A nanobody against the helical face of a UPF0237 protein

The target was the UPF0237 protein IV41_GL000457 from Limosilactobacillus: MKAIVTTVGQDQVGIIAGVSQYLAQAHINILDVTQTIMAGYFTMMMAVEVPAGADFTQLATELTSLGHTLGVEINLRNEQLYRAMHQLEG

The starting binder was a nanobody (VHH) of 121 residues: EVQLLESGGGLVQPGGSLRLSCAASGFTLSDGLMSWVRQAPGKGPEWVSGIIARVGVGYYAASVKGRFTISRDNSKNTLYLQMNSLRAEDTAVYYCARDASRGDEYDSDPRGQGTLVTVSS

Modelled complex:
């Protein structure tokens, strides 16, 4: 299942490494990454493939907790729901 | 009912080692993130290390990285902190906590009594 992981917060050493380490251990494949610094804020969006049968709520909870550990906000959303909620032209 | 019982603290010389344990009951360790937090005399709490127990990924404060190792045994519902190359500044009461942040407001409510680590020559 495709999902979107968003990471937002103060730019700090180790954010990308920490998020990527979790995804690897959770067997979540990274399909694409977009990262930028916007007005001093670290922002990152990852398209990921979540394994069939994975507990999406548990993954979302774990990523939220990881965000608190890394000093950023991390969210996991289903790709279809994300697109419907954030309707983008183009 | 959730309970966290820390043990393994004591008096040790600089350069020495200690292994802390945290026995958890009332919840499954692998359901979330677990942390070690320490509080030195007269200081606020300081996050030391965290682990996502289900997948076994550990994270560390810069001050302890390379010297401390967080681990867990999910079958015993127990969290560990192996502390090597101890320094005087590591002297503190060490607490385990559920879902603790690195000094942020998110869940800063440790449930254990703590275990005292004193590093002194």
């Amino acid at each position: 299942m495709k999902a979107i992981v968003t990471t937002v917060g103060q730019d700090q050493v180790g954010i990308i490494a920490g998020v990527s380490q979790y995804l690897a251990q959770a067997h979540i494949n990274i399909l694409d990454v977009t990262q930028t610094i916007m007005a001093g804020y670290f922002t990152m969006m990852m398209a990921v493939e979540v394994p069939a049968g994975a507990d999406f709520t548990q993954l979302a909870t774990e990523l939220t907790s990881l965000g608190h550990t890394l000093g950023v906000e991390i969210n996991l959303r289903n790709e279809q729901l994300y697109r419907a909620m954030h309707q983008l032209e183009g | 009912e959730v309970q966290l019982l820390e043990s393994g603290g004591g008096l040790v010389q600089p350069g020495g080692s200690l292994r802390l344990s945290c026995a958890a009951s009332g919840f499954t360790l692998s359901d979330g993130l677990m942390s070690w937090v320490r509080q030195a005399p007269g200081k606020g709490p300081e996050w030391v290390s965290g682990i996502i127990a289900r997948v076994g990924v550990g994270y560390y404060a810069a001050s302890v990285k390379g010297r401390f190792t967080i681990s867990r045994d999910n079958s015993k519902n127990t969290l560990y902190l192996q502390m090597n190359s101890l320094r005087a500044e590591d002297t503190a009461v060490y607490y385990c906590a559920r879902d603790a942040s690195r000094g942020d407001e998110y869940d800063s409510d440790p449930r254990g009594q703590g275990t005292l680590v004193t590093v002194s020559s």

The site lay on two helical stretches of the target, from Gly18 to Ala26 and from Gln58 to Thr69. The binder's CDR2 loop reached across both, while CDR1, CDR3 and framework residue Trp47 met the second. Residues are numbered sequentially along each chain, not by an antibody scheme.

All structures and outcomes here were predicted by a model, and real binding may differ. Each round edited the best design so far, called the parent sequence.

Round 1 made the edit R102L in CDR3, where Arg102 only grazed the target's His68. Compared with the parent sequence, it gave equivalent predicted binding. The leucine lay against the target's Thr69 and Leu70, but this nonpolar contact brought no evident advantage, and the edit was not kept.

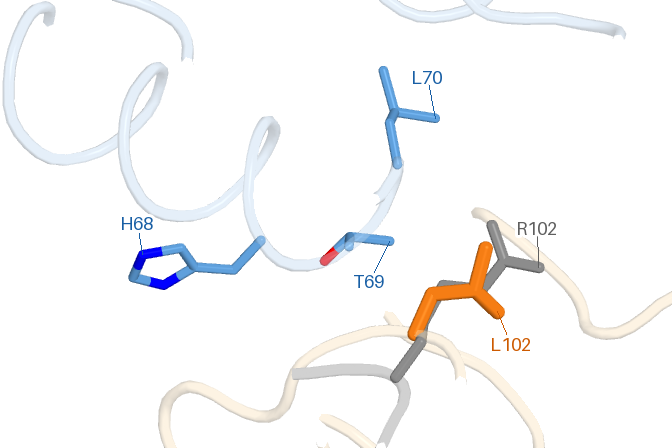
R102L, with the old side chain in gray, the new one in orange and target residues His68, Thr69 and Leu70 in blue. Each close-up shows one of several predicted models, with close polar atoms joined by dashes; some don't hold up in repeat predictions, and the text doesn't count them.

Round 2 made L33M in CDR1, where Leu33 rested on the target's Ser65. The edit was predicted to benefit binding and entered the parent sequence. Methionine kept that contact and also reached the target's Thr69, probably because its longer, unbranched chain could follow the helix for another turn.

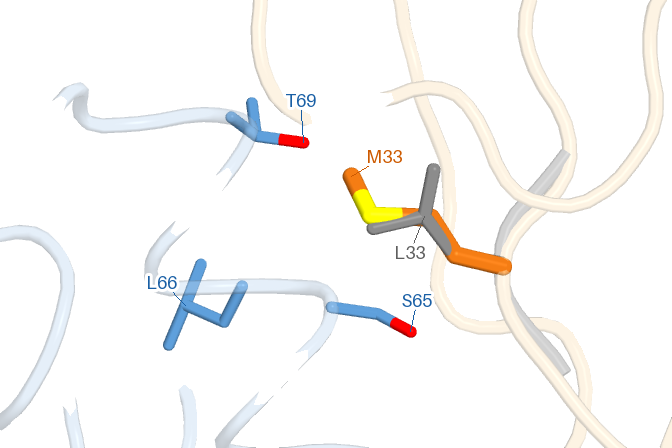
L33M with target residues Ser65, Leu66 and Thr69.

Round 3 made S101D in CDR3, where Ser101 brushed the target's His68. The variant's predicted binding was judged equivalent, and the parent sequence stood. Aspartate made the same marginal contact, apparently gaining nothing from its charge.

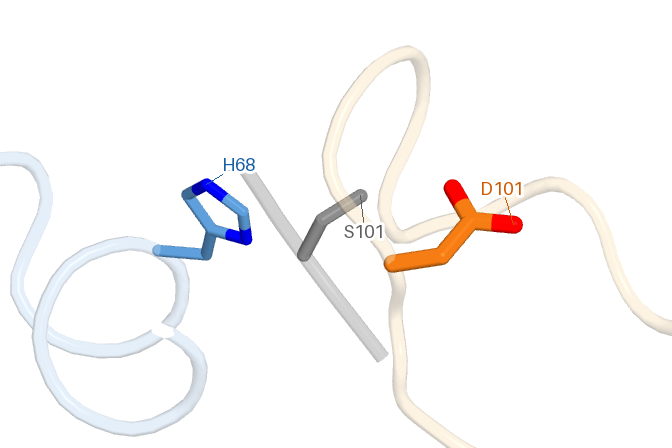
S101D with target residue His68.

Round 4 made Y59S/R102L. Tyr59 of CDR2 hydrogen-bonded to the backbone of the target's Gly18 and lay against Gly18, Leu66 and Thr69, while Arg102 grazed the target's His68. The pair gave much looser predicted binding, and the model could no longer place the binder reliably. Since R102L alone had been neutral in the starting binder, the likelier cause was the loss of Tyr59, whose span between the helices serine could not match.

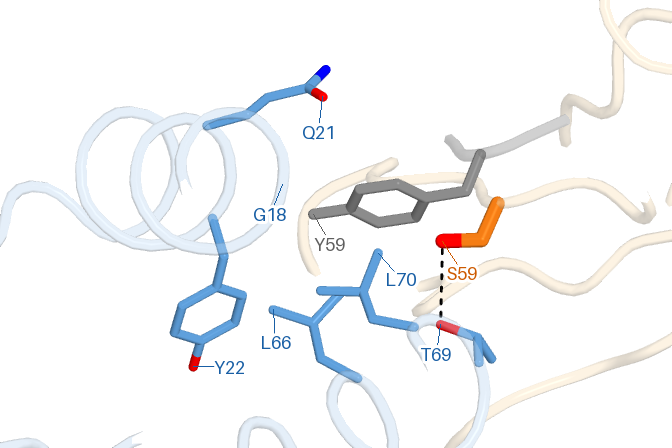
Y59S with target residues including Gly18, Leu66 and Thr69.

Round 5 made A100R in CDR3, where Ala100 scarcely met the target's Thr69. The edit was predicted to be neutral and was set aside. Arginine found no lasting partner. Elsewhere, the binder's Ser101 gained contact with target Thr64 and its Val57 lost contact with target Tyr22, changes that may have offset each other.

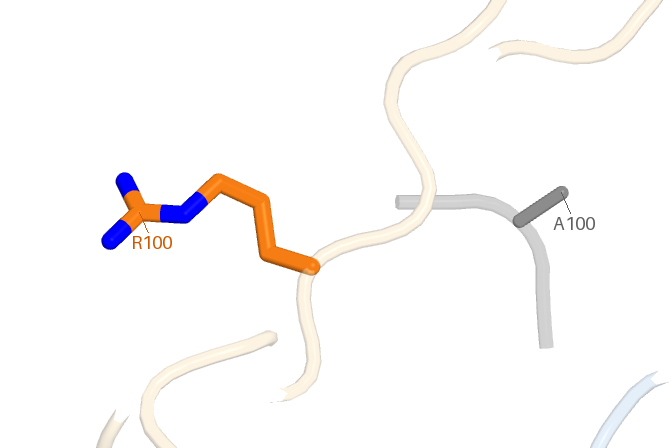
A100R, with the old binder laid onto the new pose and no target residue near enough to draw.

Round 6 made Y59L/S101N, replacing the tyrosine that linked the target's Gly18 to Leu66 and Thr69 and the serine that brushed its His68. Predicted binding was judged far worse, with no dependable arrangement of the complex. Leucine is hydrophobic but lacks tyrosine's reach and hydroxyl, a plausible explanation, although a contribution from Asn101 could not be excluded.

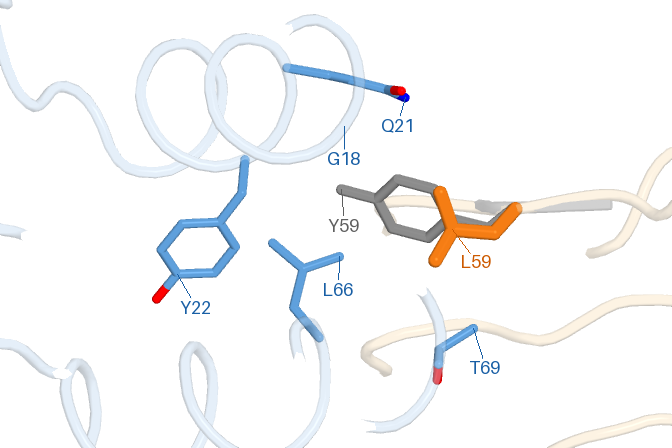
Y59L with target residues including Gly18, Leu66 and Thr69.

Round 7 made V57Y in CDR2, where Val57 sat against the target's Gln21, Tyr22 and Gln25. It gave predicted binding equivalent to that of the parent sequence and was not kept. The binder shifted, setting Tyr57 against the target's Gln21, Tyr22 and Leu66 and letting the backbone of its own Gly56 hydrogen-bond to target Gln25. In exchange, the binder's Met33 and Trp47 left target Thr69, and its Tyr59 lost the bond to Gly18. The larger ring seemed to trade one set of contacts for another.

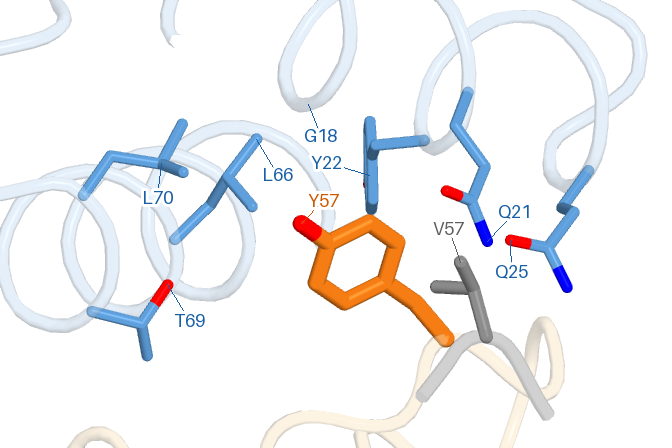
V57Y with target residues including Gln21, Tyr22, Gln25 and Leu66.

Round 8 made R54N in CDR2, where Arg54 leaned on the target's Gln58 and formed a salt bridge with its Glu62. The edit was predicted to be highly detrimental, and no convincing complex emerged. Short and uncharged, asparagine could not replace the ion pair, which probably helped anchor the loop.

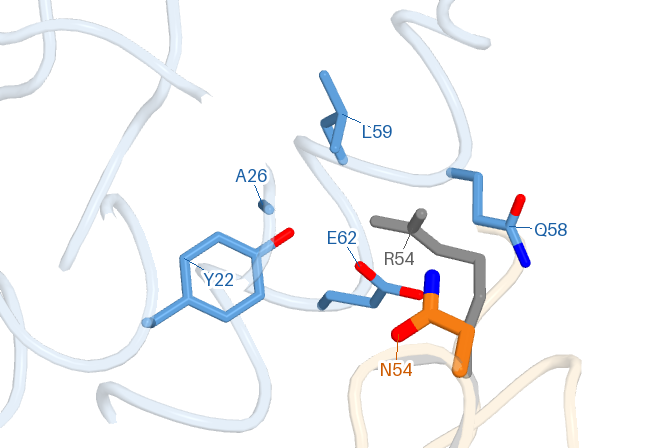
R54N laid onto the earlier design's pose, with target residues including Gln58 and Glu62.

Round 9 made R54Y, again replacing the binder's partner for target Gln58 and Glu62. Predicted binding was judged far worse, and the binder's placement was uncertain. A large neutral residue thus served no better than a small one, suggesting that this position needed positive charge on a long side chain.

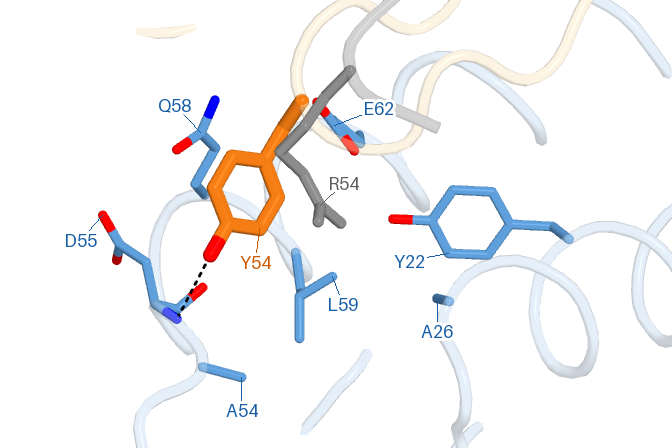
R54Y with target residues including Tyr22, Gln58 and Glu62.

Round 10 made V57A/Y59T. Val57 had covered the target's Gln21, Tyr22 and Gln25, and Tyr59 its Gly18, Leu66 and Thr69. Together the edits gave much looser predicted binding, without a well-defined complex. Both shortened side chains in CDR2 and presumably left gaps. Their effects could not be separated, though the result matched those of the other variants lacking Tyr59.

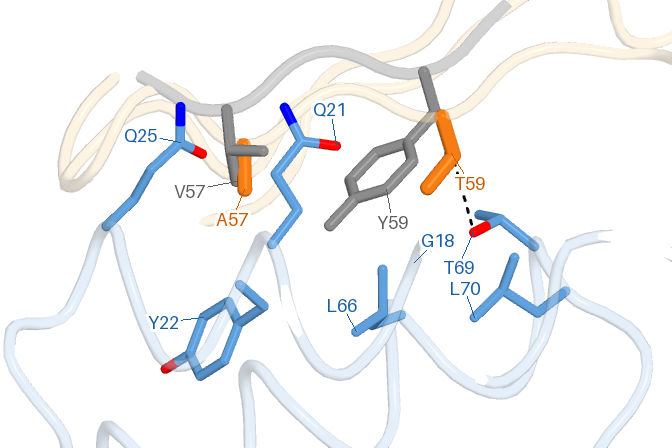
V57A/Y59T with target residues including Gly18, Gln21, Tyr22 and Leu66.

Round 11 made S30R/V55Y. The backbone of Ser30 in CDR1 hydrogen-bonded to the target's Gln58, and Val55 in CDR2 nestled against its Tyr22, Gln25 and Ala26. The pair was predicted to be highly detrimental, leaving no trustworthy pose. Tyrosine may have been too bulky for the valine's place, but the new arginine could also have been responsible.

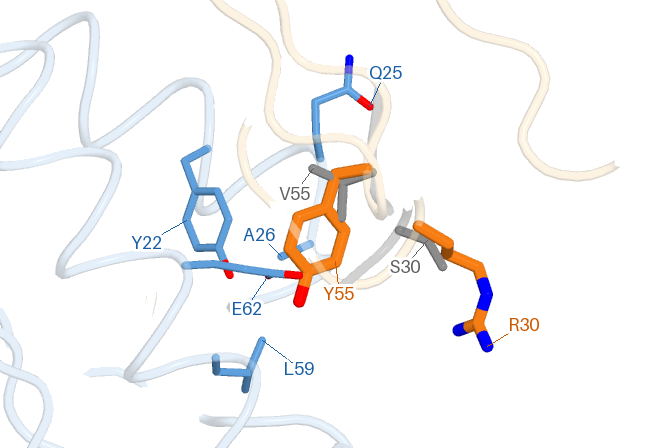
S30R/V55Y laid onto the earlier design's pose, with target residues including Tyr22, Gln25 and Ala26.

Round 12 made M33I, where Met33 lay along the target's Ser65 and Thr69. Predicted binding was judged far worse, and the model settled on no reliable complex. Unlike leucine and methionine, isoleucine branches next to the backbone, so its shape was a likelier problem than its polarity.

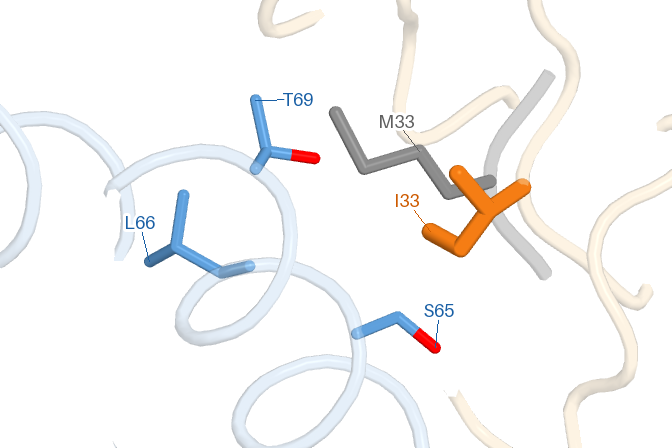
M33I with target residues Ser65, Leu66 and Thr69.

Round 13 made G58I/S101G. The binder's Gly58, in CDR2, had only glancing contact with target Gln21, as did its Ser101 with target His68. The pair gave much tighter predicted binding and joined L33M in the parent sequence. In a shifted pose, the backbone of Ile58 hydrogen-bonded to Gln21, and Gly101 skimmed the target's Thr61, Thr64 and Ser65. The binder's Met33 gained contact with target Leu66, and its Asp99 with target Ser65. The target's Gln58 lost its hydrogen bond to the binder's Ser30 but gained one to Arg54. Isoleucine may have steadied the CDR2 backbone while glycine let CDR3 settle differently, but neither edit was tested alone.

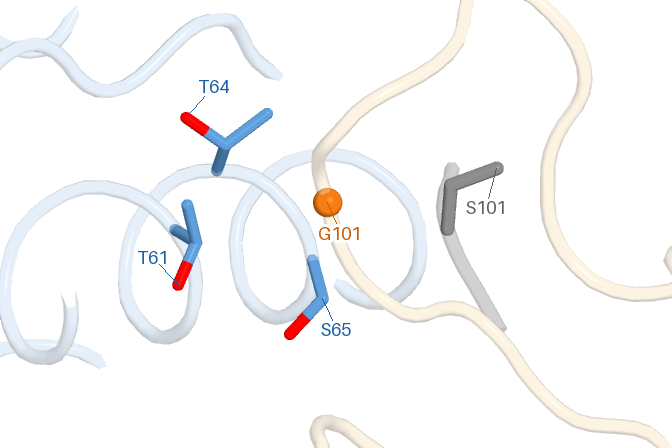
S101G, with the old binder laid onto the new pose, beside target residues Thr61, Thr64 and Ser65.

Round 14 made M33Y, where Met33 now touched the target's Leu66 and Thr69. The edit was predicted to be highly detrimental. Tyrosine lay against the target's Ser65 and Thr69 and hydrogen-bonded to the latter, while the binder's Asp99 and Gly101 gained hydrogen bonds to Ser65. The added bonds did not explain the result. Possibly the rigid ring fitted poorly, and the lost nonpolar contact with Leu66 mattered more.

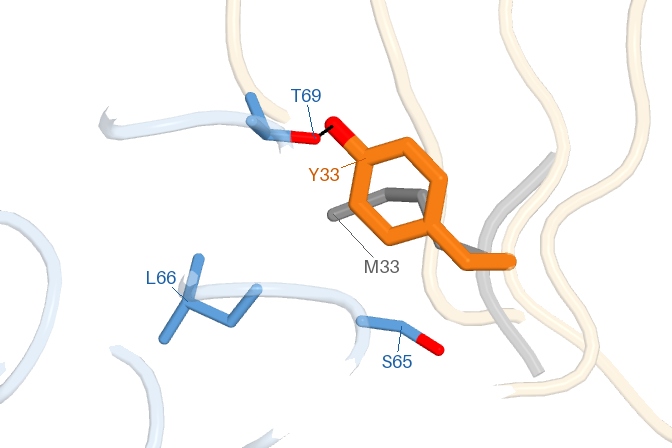
M33Y with target residues Ser65, Leu66 and Thr69.

Round 15 made V55R, replacing the valine seated against the target's Tyr22, Gln25 and Ala26. Predicted binding was judged worse. Arginine kept Tyr22 and Ala26, lost Gln25, and added a hydrogen bond to target Gln58 and a salt bridge to Glu62. The binder's Arg54 already engaged both, so a second arginine may have offered too little to repay the loss of a compact hydrophobic fit.

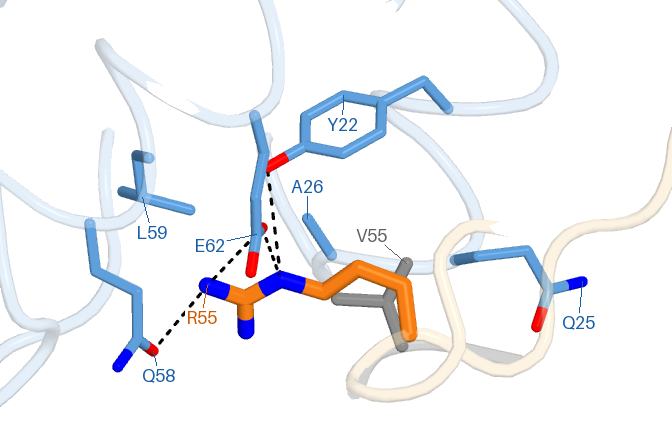
V55R with target residues including Tyr22, Ala26, Gln58 and Glu62.

Round 16 made A100L, where Ala100 now just reached the target's Thr61. It gave equivalent predicted binding and was not kept. Leucine touched Thr61 just as lightly. Together with the arginine variant, this suggested that the side chain lay largely outside the interface.

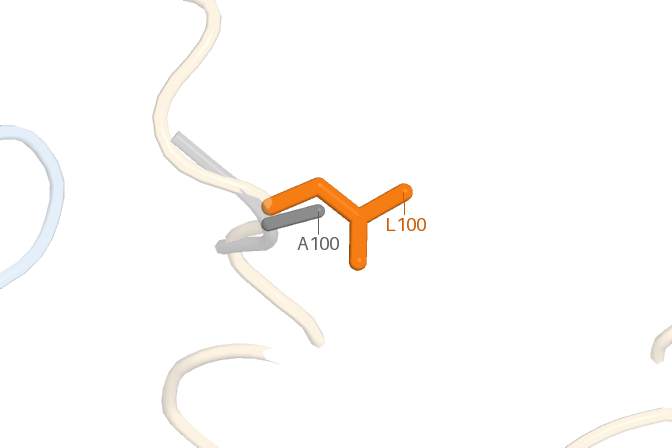
A100L, with no target residue near enough to draw.

Round 17 made V57P, where Val57 still covered the target's Gln21, Tyr22 and Gln25. The edit was predicted to be highly detrimental, and the binder had no clear placement. Since tyrosine had been tolerated here, the likely cause was proline's constrained backbone, set between two residues whose own backbones bonded to the target.

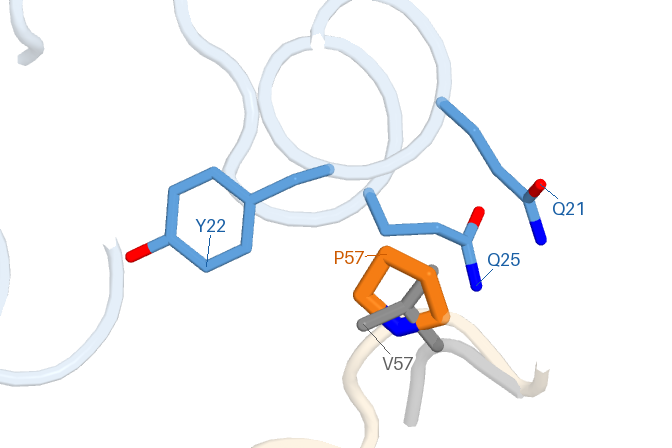
V57P laid onto the earlier design's pose, with target residues Gln21, Tyr22 and Gln25.

Round 18 made D99S/Y106N in CDR3. Asp99 lay against the target's Ser65 and His68 and hydrogen-bonded to the histidine, which Tyr106 only grazed. Predicted binding was judged far worse. Ser99 made a backbone hydrogen bond to Ser65, and Asn106 had no consistent contact. Losing the aspartate's hold on His68 was a plausible cause, though the two edits were not separated.

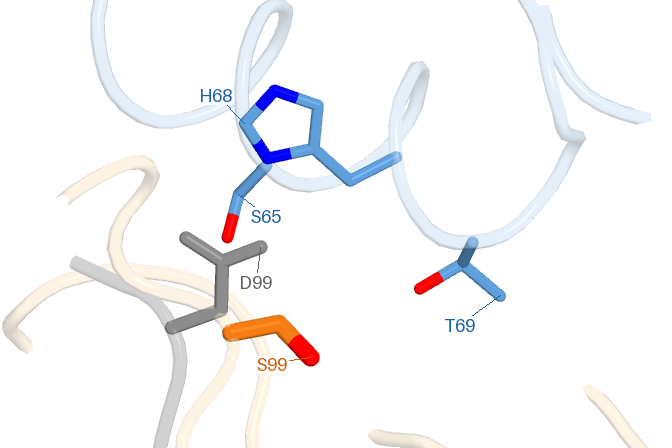
D99S with target residues Ser65, His68 and Thr69.

The best design overall carried L33M/G58I/S101G and was predicted to bind far better than the starting binder, through a confidently modelled interface: EVQLLESGGGLVQPGGSLRLSCAASGFTLSDGMMSWVRQAPGKGPEWVSGIIARVGVIYYAASVKGRFTISRDNSKNTLYLQMNSLRAEDTAVYYCARDAGRGDEYDSDPRGQGTLVTVSS

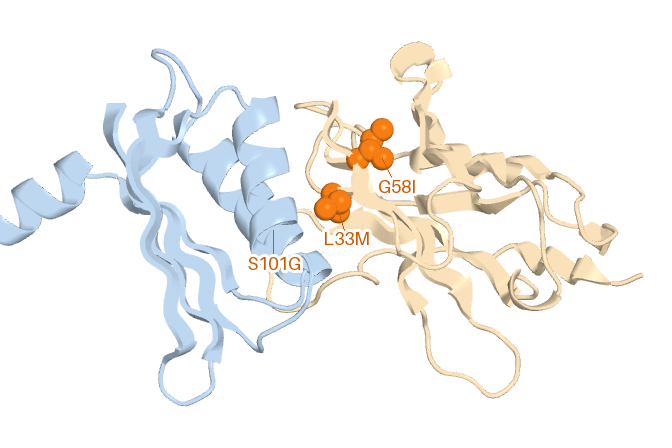
The whole final complex, with the target in pale blue, the binder in pale orange and the side chains that differ from the start as orange spheres.

For this target, the predictions favored a binder anchored by CDR2. They called for arginine at position 54, facing the target's Gln58 and Glu62, and tyrosine at 59, spanning its Gly18 and Leu66, although Tyr59 was only ever replaced alongside another edit. The binder's hydrophobic Ile52, Val55 and Val57 gathered around target Tyr22, while the backbones of Gly56 and Ile58 bonded to target Gln25 and Gln21. Along the second helix, the favored design set flexible Met33 against target Leu66 and Thr69, Trp47 against Thr69, and Asp99 against Ser65 and His68. Ile58 and Gly101 were favored as a pair.

The predictions disfavored neutral replacements at binder position 54, smaller side chains at 59, isoleucine or tyrosine at 33, large residues at 55 and proline at 57. The edits tried alone at 100, 101 and 102 made little difference, and extra hydrogen bonds or salt bridges did not improve predicted binding when they displaced a good nonpolar fit.